Biochemist: The target is the ribosomal subunit interface protein from Candidatus Paceibacterota: MNILVHAKNGEATKALRSFIKNQIKKVEKLGVPIRQVQVFLENIARKDSDPHRASVVVDVEVAGKKKVSVRSRAYDLYQAVVDASQDVLRQVRKQKEKNLTNTRKQQREIFRETEE

The starting nanobody, numbered sequentially along its chain, is: QVQLQESGGGLVQAGGSLRLSCAASGGTDDLYIMAWFRQAPGKAREFAAGIFVPDGRTDYEDSVKGRFTISRDNAKNTMYLQMNSLKPEDTAVYYCAAIKFGRPPIWRELERYDYWGKGTQVTVSS

Folding the sequences together gives this model.
């Protein structure tokens, strides 16, 4: 799995990059064929108490499926990464479940048509 | 929910050392800040030391700086407080506390902490 982290002003420290990798592992545990994950970091100079001072966009490319893209804003980049990864996890899981339902429908229709 | 359990408290003579442990369990994936607070007899519960879980940064109250060291084992979800050069004034119940992601990152404010252990007694005799 290829993870690209983009930042304008050095926000992507070694610690934050490791943290992002660990958060993305949770999505990998779904067992879907992830080709690429892109993470875009932006830190806005505001007060520490501002819940929107950090922004993260996570783009996930799953083989044979539409890209999943999520934006989250939070108090800091670590919080924004957590929020974005949870939303990505939810959306990828939903996409996986939809495909399983459609496959079972098609198999039932084929089986029905081949029986007398 | 997160459950916190302290251990390592006890009776020690002035100048001695103790190591406190705080084991975290139950939904520990999104721990943000962990801290030790202490409450001396007749006093308010006060911040002693804290650690930022994602990158290991630490913060210490002035009276323990240089004597106490906070650390965390990420694999065991266990936080430690190494207390050296103990003084009778360090006698207190020591509480482990935690903040999950989604809260403002204000380390020293007791009301910011959602999860608390039951506490462990540290008594330093002269």
């Amino acid at each position: 799995m290829n993870i690209l982290v983009h930042a304008k002003n050095g926000e992507a420290t070694k610690a934050l990059r490791s943290f992002i990798k660990n958060q993305i592992k949770k999505v990998e545990k779904l067992g879907v064929p992830i080709r690429q994950v892109q993470v875009f970091l932006e830190n806005i100079a505001r007060k520490d108490s501002d819940p929107h001072r950090a922004s993260v966009v996570v783009d996930v490319e799953v083989a044979g499926k539409k890209k999943v893209s999520v934006r989250s804003r939070a108090y800091d980049l670590y919080q924004a990464v957590v929020d974005a990864s949870q939303d990505v996890l939810r959306q990828v899981r939903k996409q996986k479940e939809k495909n399983l339902t459609n496959t079972r429908k098609q198999q039932r229709e084929i089986f029905r048509e081949t029986e007398e | 929910q997160v459950q916190l359990q302290e251990s390592g408290g006890g009776l020690v003579q002035a100048g001695g050392s103790l190591r406190l442990s705080c084991a975290a369990s139950g939904g520990t994936d999104d721990l943000y800040i962990m801290a030790w607070f202490r409450q001396a007899p007749g006093k308010a519960r006060e911040f002693a030391a804290g650690i930022f879980v994602p990158d290991g940064r630490t913060d210490y109250e002035d009276s323990v700086k240089g004597r106490f060291t906070i650390s965390r084992d990420n694999a065991k979800n266990t936080m430690y407080l190494q207390m050296n050069s103990l003084k009778p004034e360090d006698t207190a119940v020591y509480y482990c506390a935690a903040i999950k992601f989604g809260r403002p990152p204000i380390w020293r404010e007791l009301e910011r902490y959602d999860y608390w252990g039951k506490g462990t007694q540290v008594t330093v005799s002269s």

Structural biologist: All structures and effects on binding here are a prediction model's informed guesses, not measurements.

Biochemist: The first design swaps two residues in the binder's CDR3, F101Q and P104F. Is it affinity-enhancing, affinity-reducing or neutral?

Structural biologist: Affinity-reducing, by prediction. F101 nestles against the target's F19, Y78, Q79 and V82, and P104 rests on its Y75. The variant has no reliable placement. A polar glutamine probably suits that largely hydrophobic patch poorly, but the swaps' effects can't be separated.

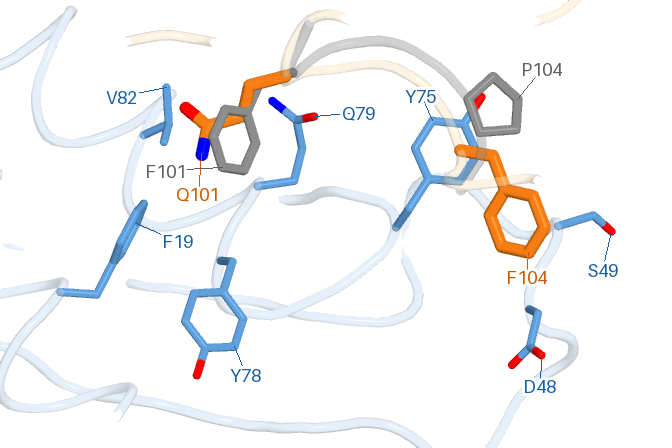
F101Q and P104F laid onto the earlier pose near target F19, Y75, Y78, Q79 and V82, with old side chains gray, new ones orange and target residues blue. Here and below, any dashes link polar atoms that lie close in one sampled model; only those that persist from model to model count as bonds in the text.

Biochemist: Would ordering F52W with D55Q, in CDR2, give me a better binder?

Structural biologist: No, a worse one is expected. Both original residues lie against target Y78, and the new contacts are uncertain. Either the larger ring or the lost charge could be responsible.

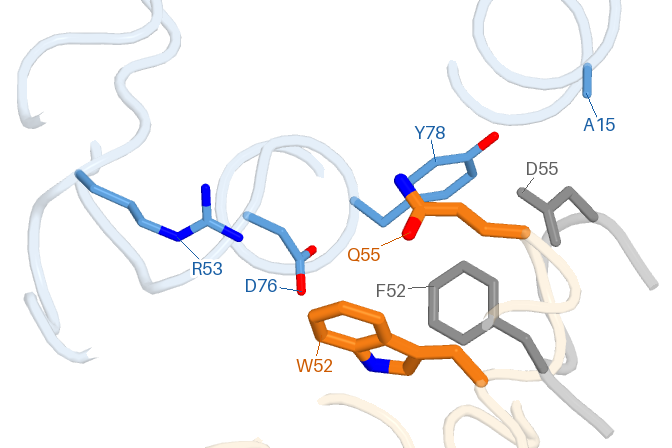
F52W and D55Q near target A15, D76 and Y78.

Biochemist: What do D55K and F101Q together do to complex formation?

Structural biologist: It's predicted to be disfavoured, with no dependable binding geometry. This reverses a charge beside target Y78 and again removes the ring touching four target residues. The starting design remains the incumbent.

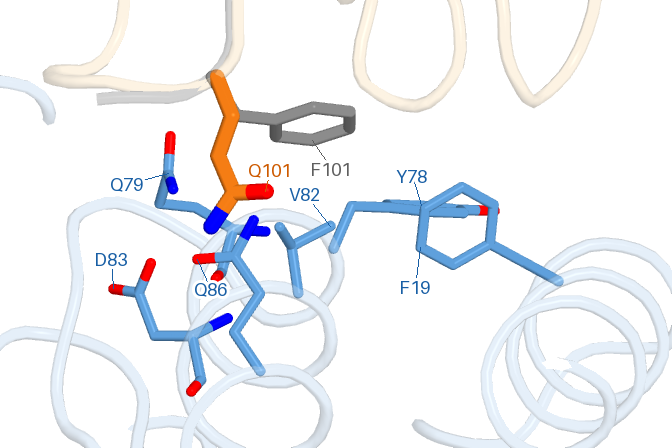
F101Q laid onto the earlier pose near target F19, Y78, Q79 and V82.

Biochemist: I'm curious whether Y32R in CDR1, with P105L in CDR3, holds the target more firmly.

Structural biologist: No, less firmly in the model. Y32 touches and hydrogen-bonds to target D76, while P105 leans on target Y75. Arginine could in principle pair with aspartate, but this design's placement is too doubtful to tell.

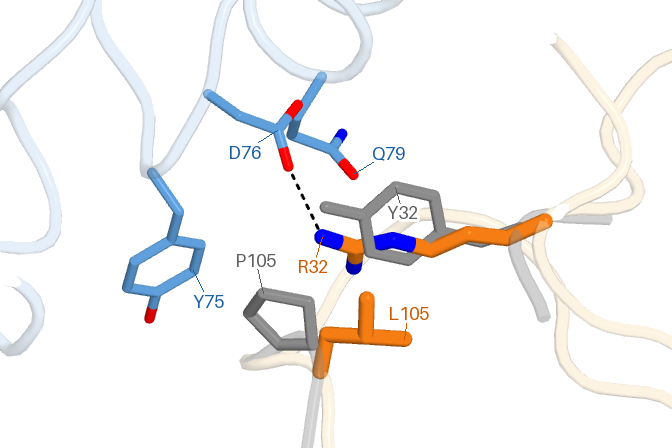
Y32R and P105L near target Y75, D76 and Q79.

Biochemist: Is R103W plus P104W a gain-of-affinity pair?

Structural biologist: No, predicted affinity falls. R103 only grazes the target's Y75 and Q79, and P104 sits against Y75. No clear arrangement emerges with two tryptophans, which may be too bulky for this stretch of CDR3.

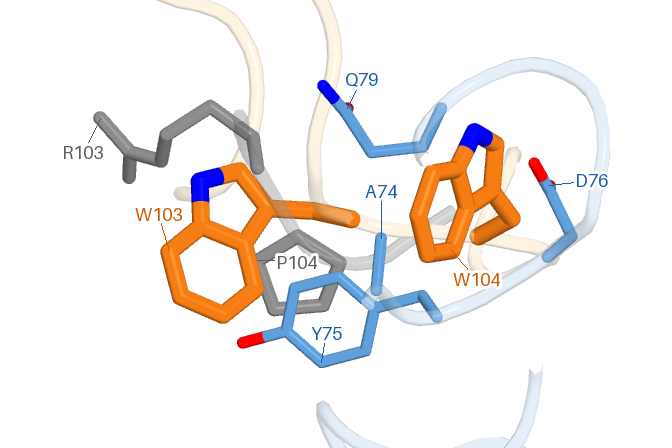
R103W and P104W laid onto the earlier pose near target Y75, D76 and Q79.

Biochemist: How would you classify Y32R combined with P104G?

Structural biologist: Affinity-enhancing, the model suggests, so both swaps enter the incumbent. Where tyrosine hydrogen-bonded to target D76, R32 forms a salt bridge with it, and also lies against and hydrogen-bonds to target Y75. G104 only brushes Y75, giving up proline's packing. Y32R fared differently alongside P105L, so its partner matters, and neither swap earns sole credit.

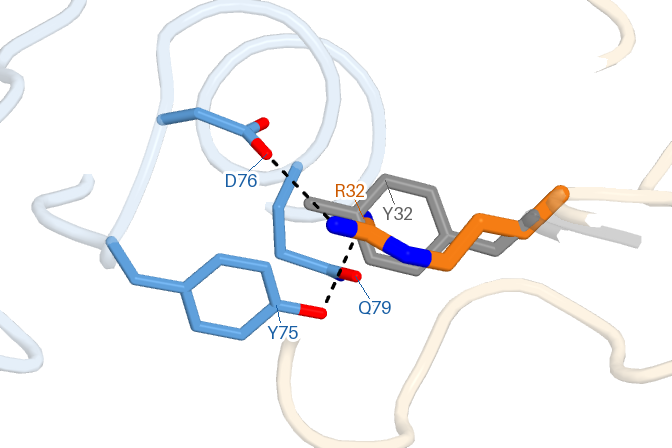
Y32R near target Y75, D76 and Q79.

Biochemist: Would ordering F52I with G102K improve on that?

Structural biologist: No, expect a much worse binder, with no trustworthy fit. F52's ring meets target Y78, and G102's backbone hydrogen-bonds to target Q79. Isoleucine removes the ring, and lysine may crowd a close backbone approach.

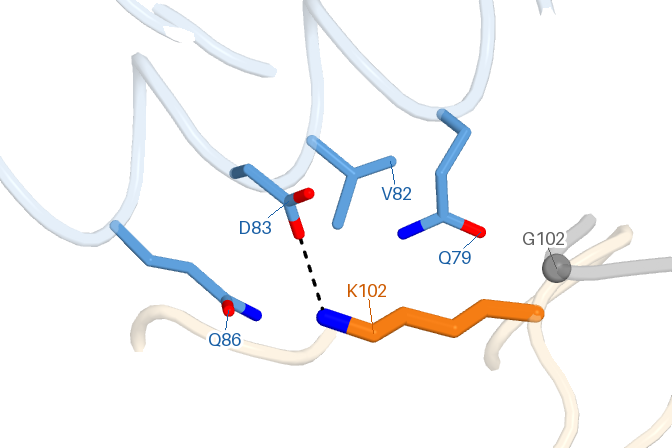
G102K near target Q79, V82, D83 and Q86.

Biochemist: What's the forecast for complex formation with D55A and R103W?

Structural biologist: It's predicted to be strongly disfavoured. In the incumbent, D55 just skims the target's A15 and Y78, and R103 its Y75. The variant can't be positioned reliably, and such faint contacts don't explain so large a drop.

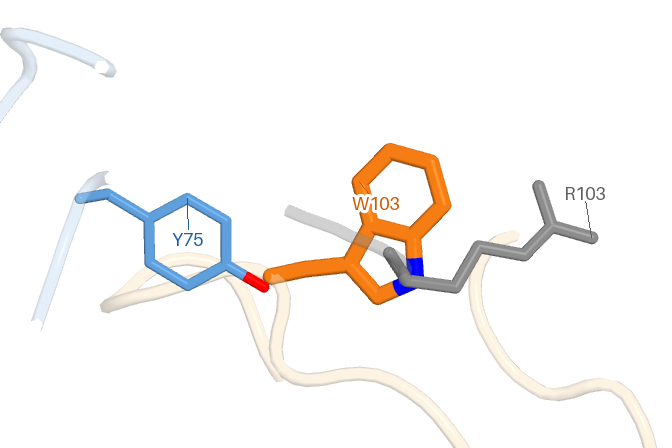
R103W laid onto the earlier pose near target Y75.

Biochemist: Does D55M alone leave the target bound more firmly?

Structural biologist: No, far less firmly by prediction. Methionine might seem suited to target A15 and Y78, yet the docking becomes uncertain. Position 55 thus matters by itself, more than its light contacts suggest.

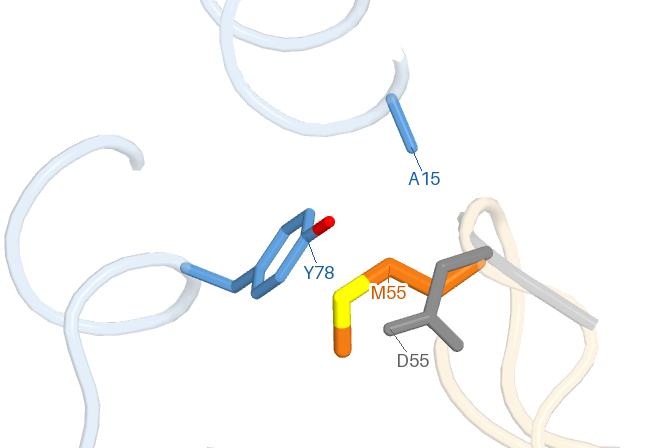
D55M laid onto the earlier pose near target A15 and Y78.

Biochemist: Do R103W and G104M bring a gain in affinity?

Structural biologist: No, computed affinity drops sharply. Both incumbent residues merely brush target Y75, and the larger hydrophobic pair finds no convincing placement. Every design containing R103W has lost, though always with a second swap.

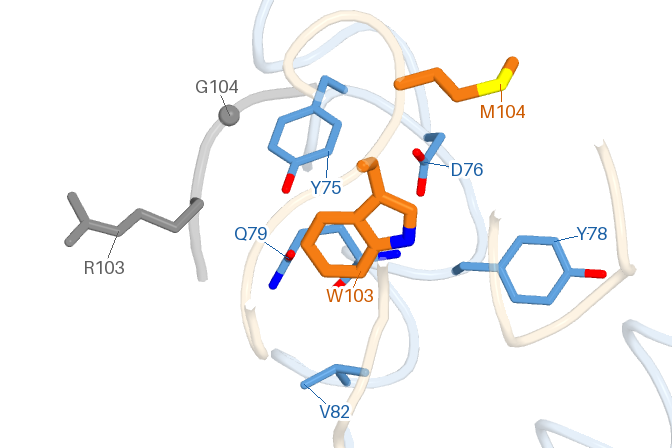
R103W and G104M laid onto the earlier pose near target Y75, D76 and Q79.

Biochemist: Is F101Y enhancing, reducing or neutral for affinity?

Structural biologist: Strongly reducing, in the prediction. Just one added hydroxyl leaves the binding mode unresolved. I infer that the patch formed by target F19, Y78, Q79 and V82 tolerates polar groups poorly, which fits the glutamine designs too.

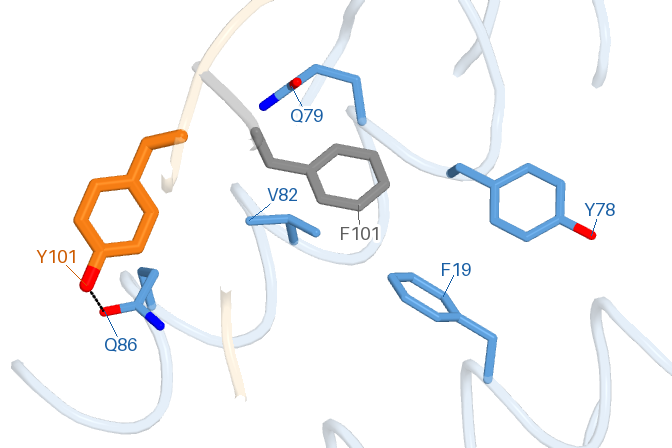
F101Y near target F19, Y78, Q79, V82 and Q86.

Biochemist: Would ordering D30N, in CDR1, get me a better binder?

Structural biologist: Yes, a better one is predicted, and it becomes the incumbent. D30 forms a salt bridge with target K26, whereas N30 hydrogen-bonds to both Q23 and K26. An amide can donate as well as accept hydrogen bonds, which may suit that pair. The gain comes even though binder R32 also loses its salt bridge to target D76.

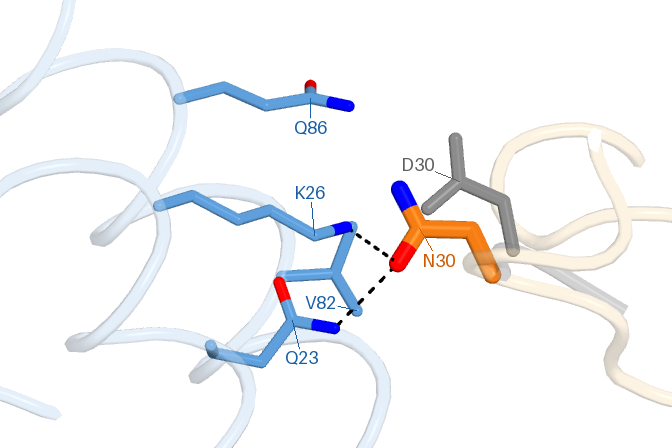
D30N near target Q23, K26, V82 and Q86.

Biochemist: How does D29E, next door, affect complex formation?

Structural biologist: It's predicted to be disfavoured. Glutamate is longer, but makes only the same glancing contact with target K26 as aspartate. Binder R32 even gains packing against target Y75, so the contacts don't account for the loss.

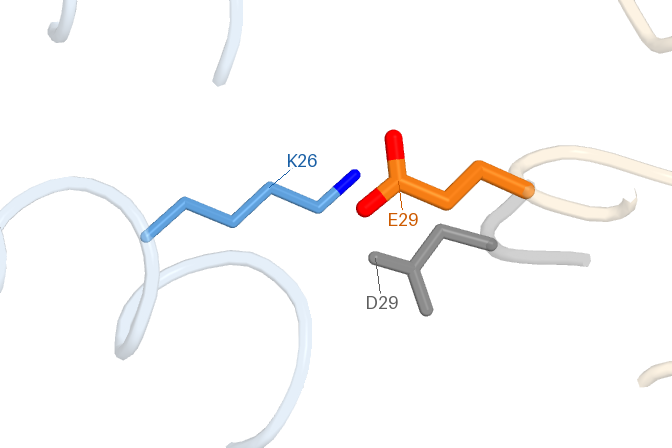
D29E near target K26.

Biochemist: I wonder whether R103K with I106G, in CDR3, tightens the hold.

Structural biologist: Yes, the modelled hold is firmer, and both swaps are carried forward. Neither position touches the target consistently, before or after, but binder D29 gains a salt bridge with target K26. The effect is presumably indirect, perhaps through loop shape, and can't be assigned to either swap.

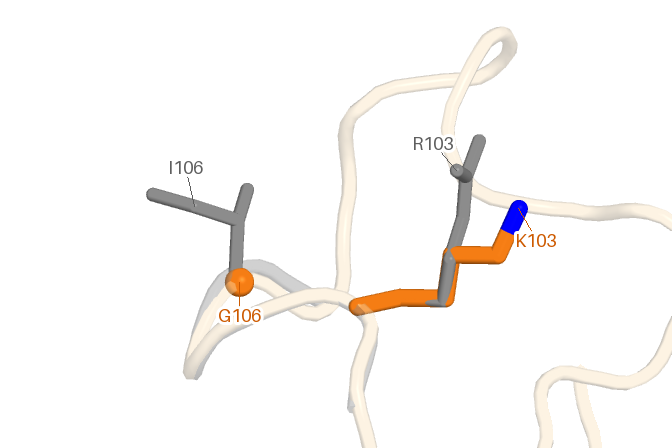
R103K and I106G, with no target residue close enough to be drawn.

Biochemist: Is F52I on its own a gain-of-affinity swap?

Structural biologist: No, it greatly reduces predicted affinity. Phenylalanine sits against target Y78, while isoleucine keeps no lasting target contact. Hydrophobicity alone seems insufficient. Given the tryptophan design as well, phenylalanine's size and flat shape may be what fits.

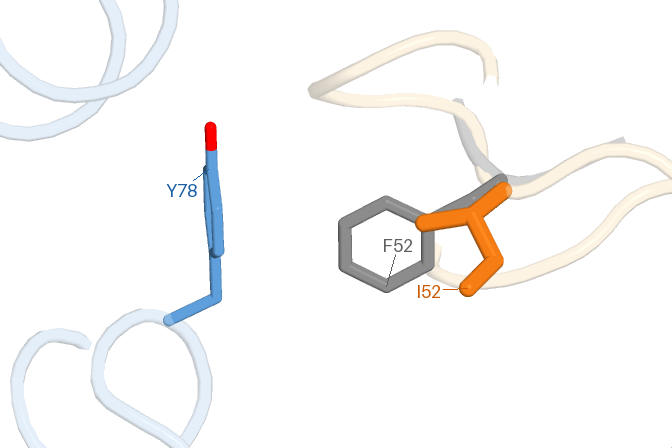
F52I near target Y78.

Biochemist: Which class does N30D with G102S fall into?

Structural biologist: Strongly affinity-reducing, as computed, with no secure placement. It undoes the favourable amide at the target's Q23 and K26, and adds a side chain where the binder's backbone bonds to target Q79. Both could contribute.

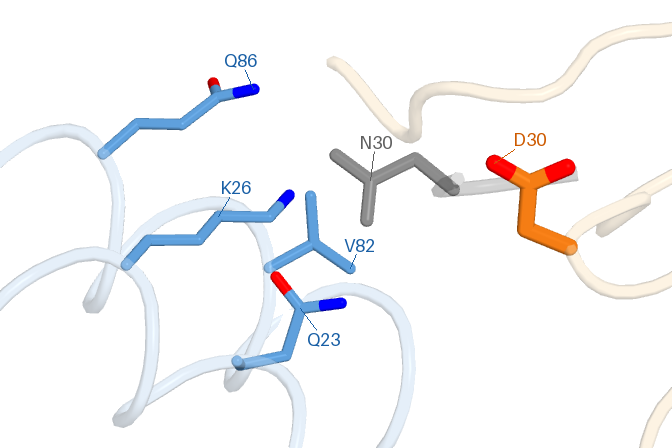
N30D near target Q23, K26, V82 and Q86.

Biochemist: Would D55Y be a better binder to order?

Structural biologist: No, a much worse one is expected. A ring could conceivably stack on target Y78, which aspartate hardly reaches, but no credible complex emerges. Replacements small, large, polar and positive have all appeared in losing designs, so aspartate may be supporting CDR2's shape or supplying a useful charge.

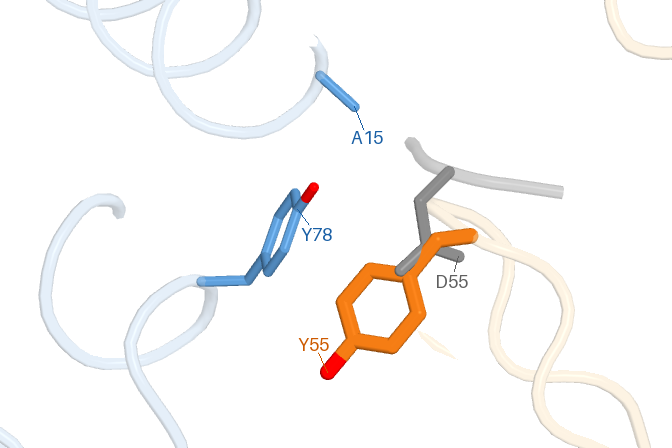
D55Y near target A15 and Y78.

Biochemist: What do you predict for complex formation with G104V?

Structural biologist: It's predicted to be disfavoured. G104's backbone by now hydrogen-bonds to target Y75, while valine has no persistent target contact. Binder R32 regains its salt bridge to target D76, apparently without compensating. Glycine may permit a backbone conformation that larger residues hinder.

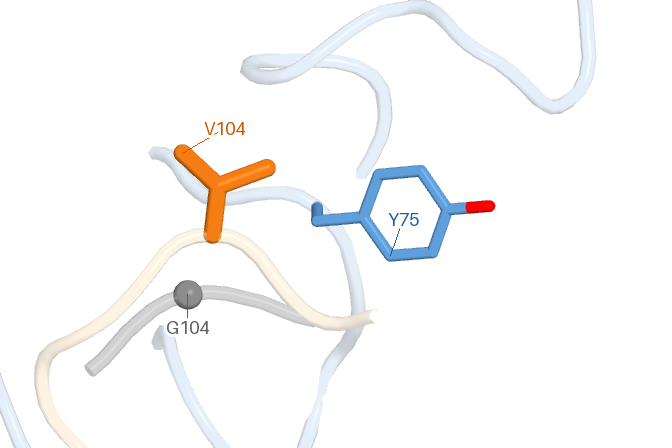
G104V near target Y75.

Biochemist: So which design is best overall?

Structural biologist: The one carrying D30N, Y32R, R103K, P104G and I106G. It's predicted to bind far better than the start, though its interface is modelled with only moderate confidence. Its sequence is: QVQLQESGGGLVQAGGSLRLSCAASGGTDNLRIMAWFRQAPGKAREFAAGIFVPDGRTDYEDSVKGRFTISRDNAKNTMYLQMNSLKPEDTAVYYCAAIKFGKGPGWRELERYDYWGKGTQVTVSS

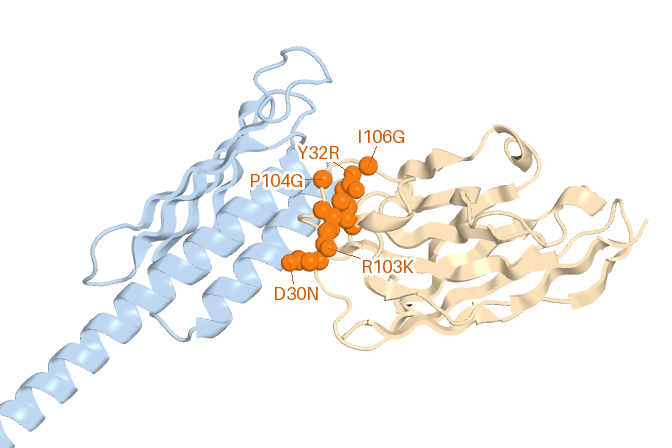
The whole final complex, with the target pale blue, the binder pale orange and side chains differing from the start as orange spheres.

Biochemist: What does this target want from a binder?

Structural biologist: The predictions favour a hydrophobic centre with polar edges. Binder F101 covers the target's helical residues F19, Y78, Q79 and V82, F52 meets Y78, and P54 touches F19 and Y78. Phenylalanine is preferred at both 52 and 101.

In CDR3, they favour glycines at 102 and 104, whose backbones hydrogen-bond to target Q79 and Y75 respectively, with P105 against Y75. K103 and G106 are favoured as a pair, without steady contacts of their own.

In CDR1, they favour a short acid at 29 for target K26, an amide at 30 for Q23 and K26, and arginine at 32 hydrogen-bonding to Y75. A salt bridge to target D76 appears dispensable.

They argue against a polar group at 101, isoleucine at 52, added bulk at 102 to 104, and replacing D55, however marginal its contacts look.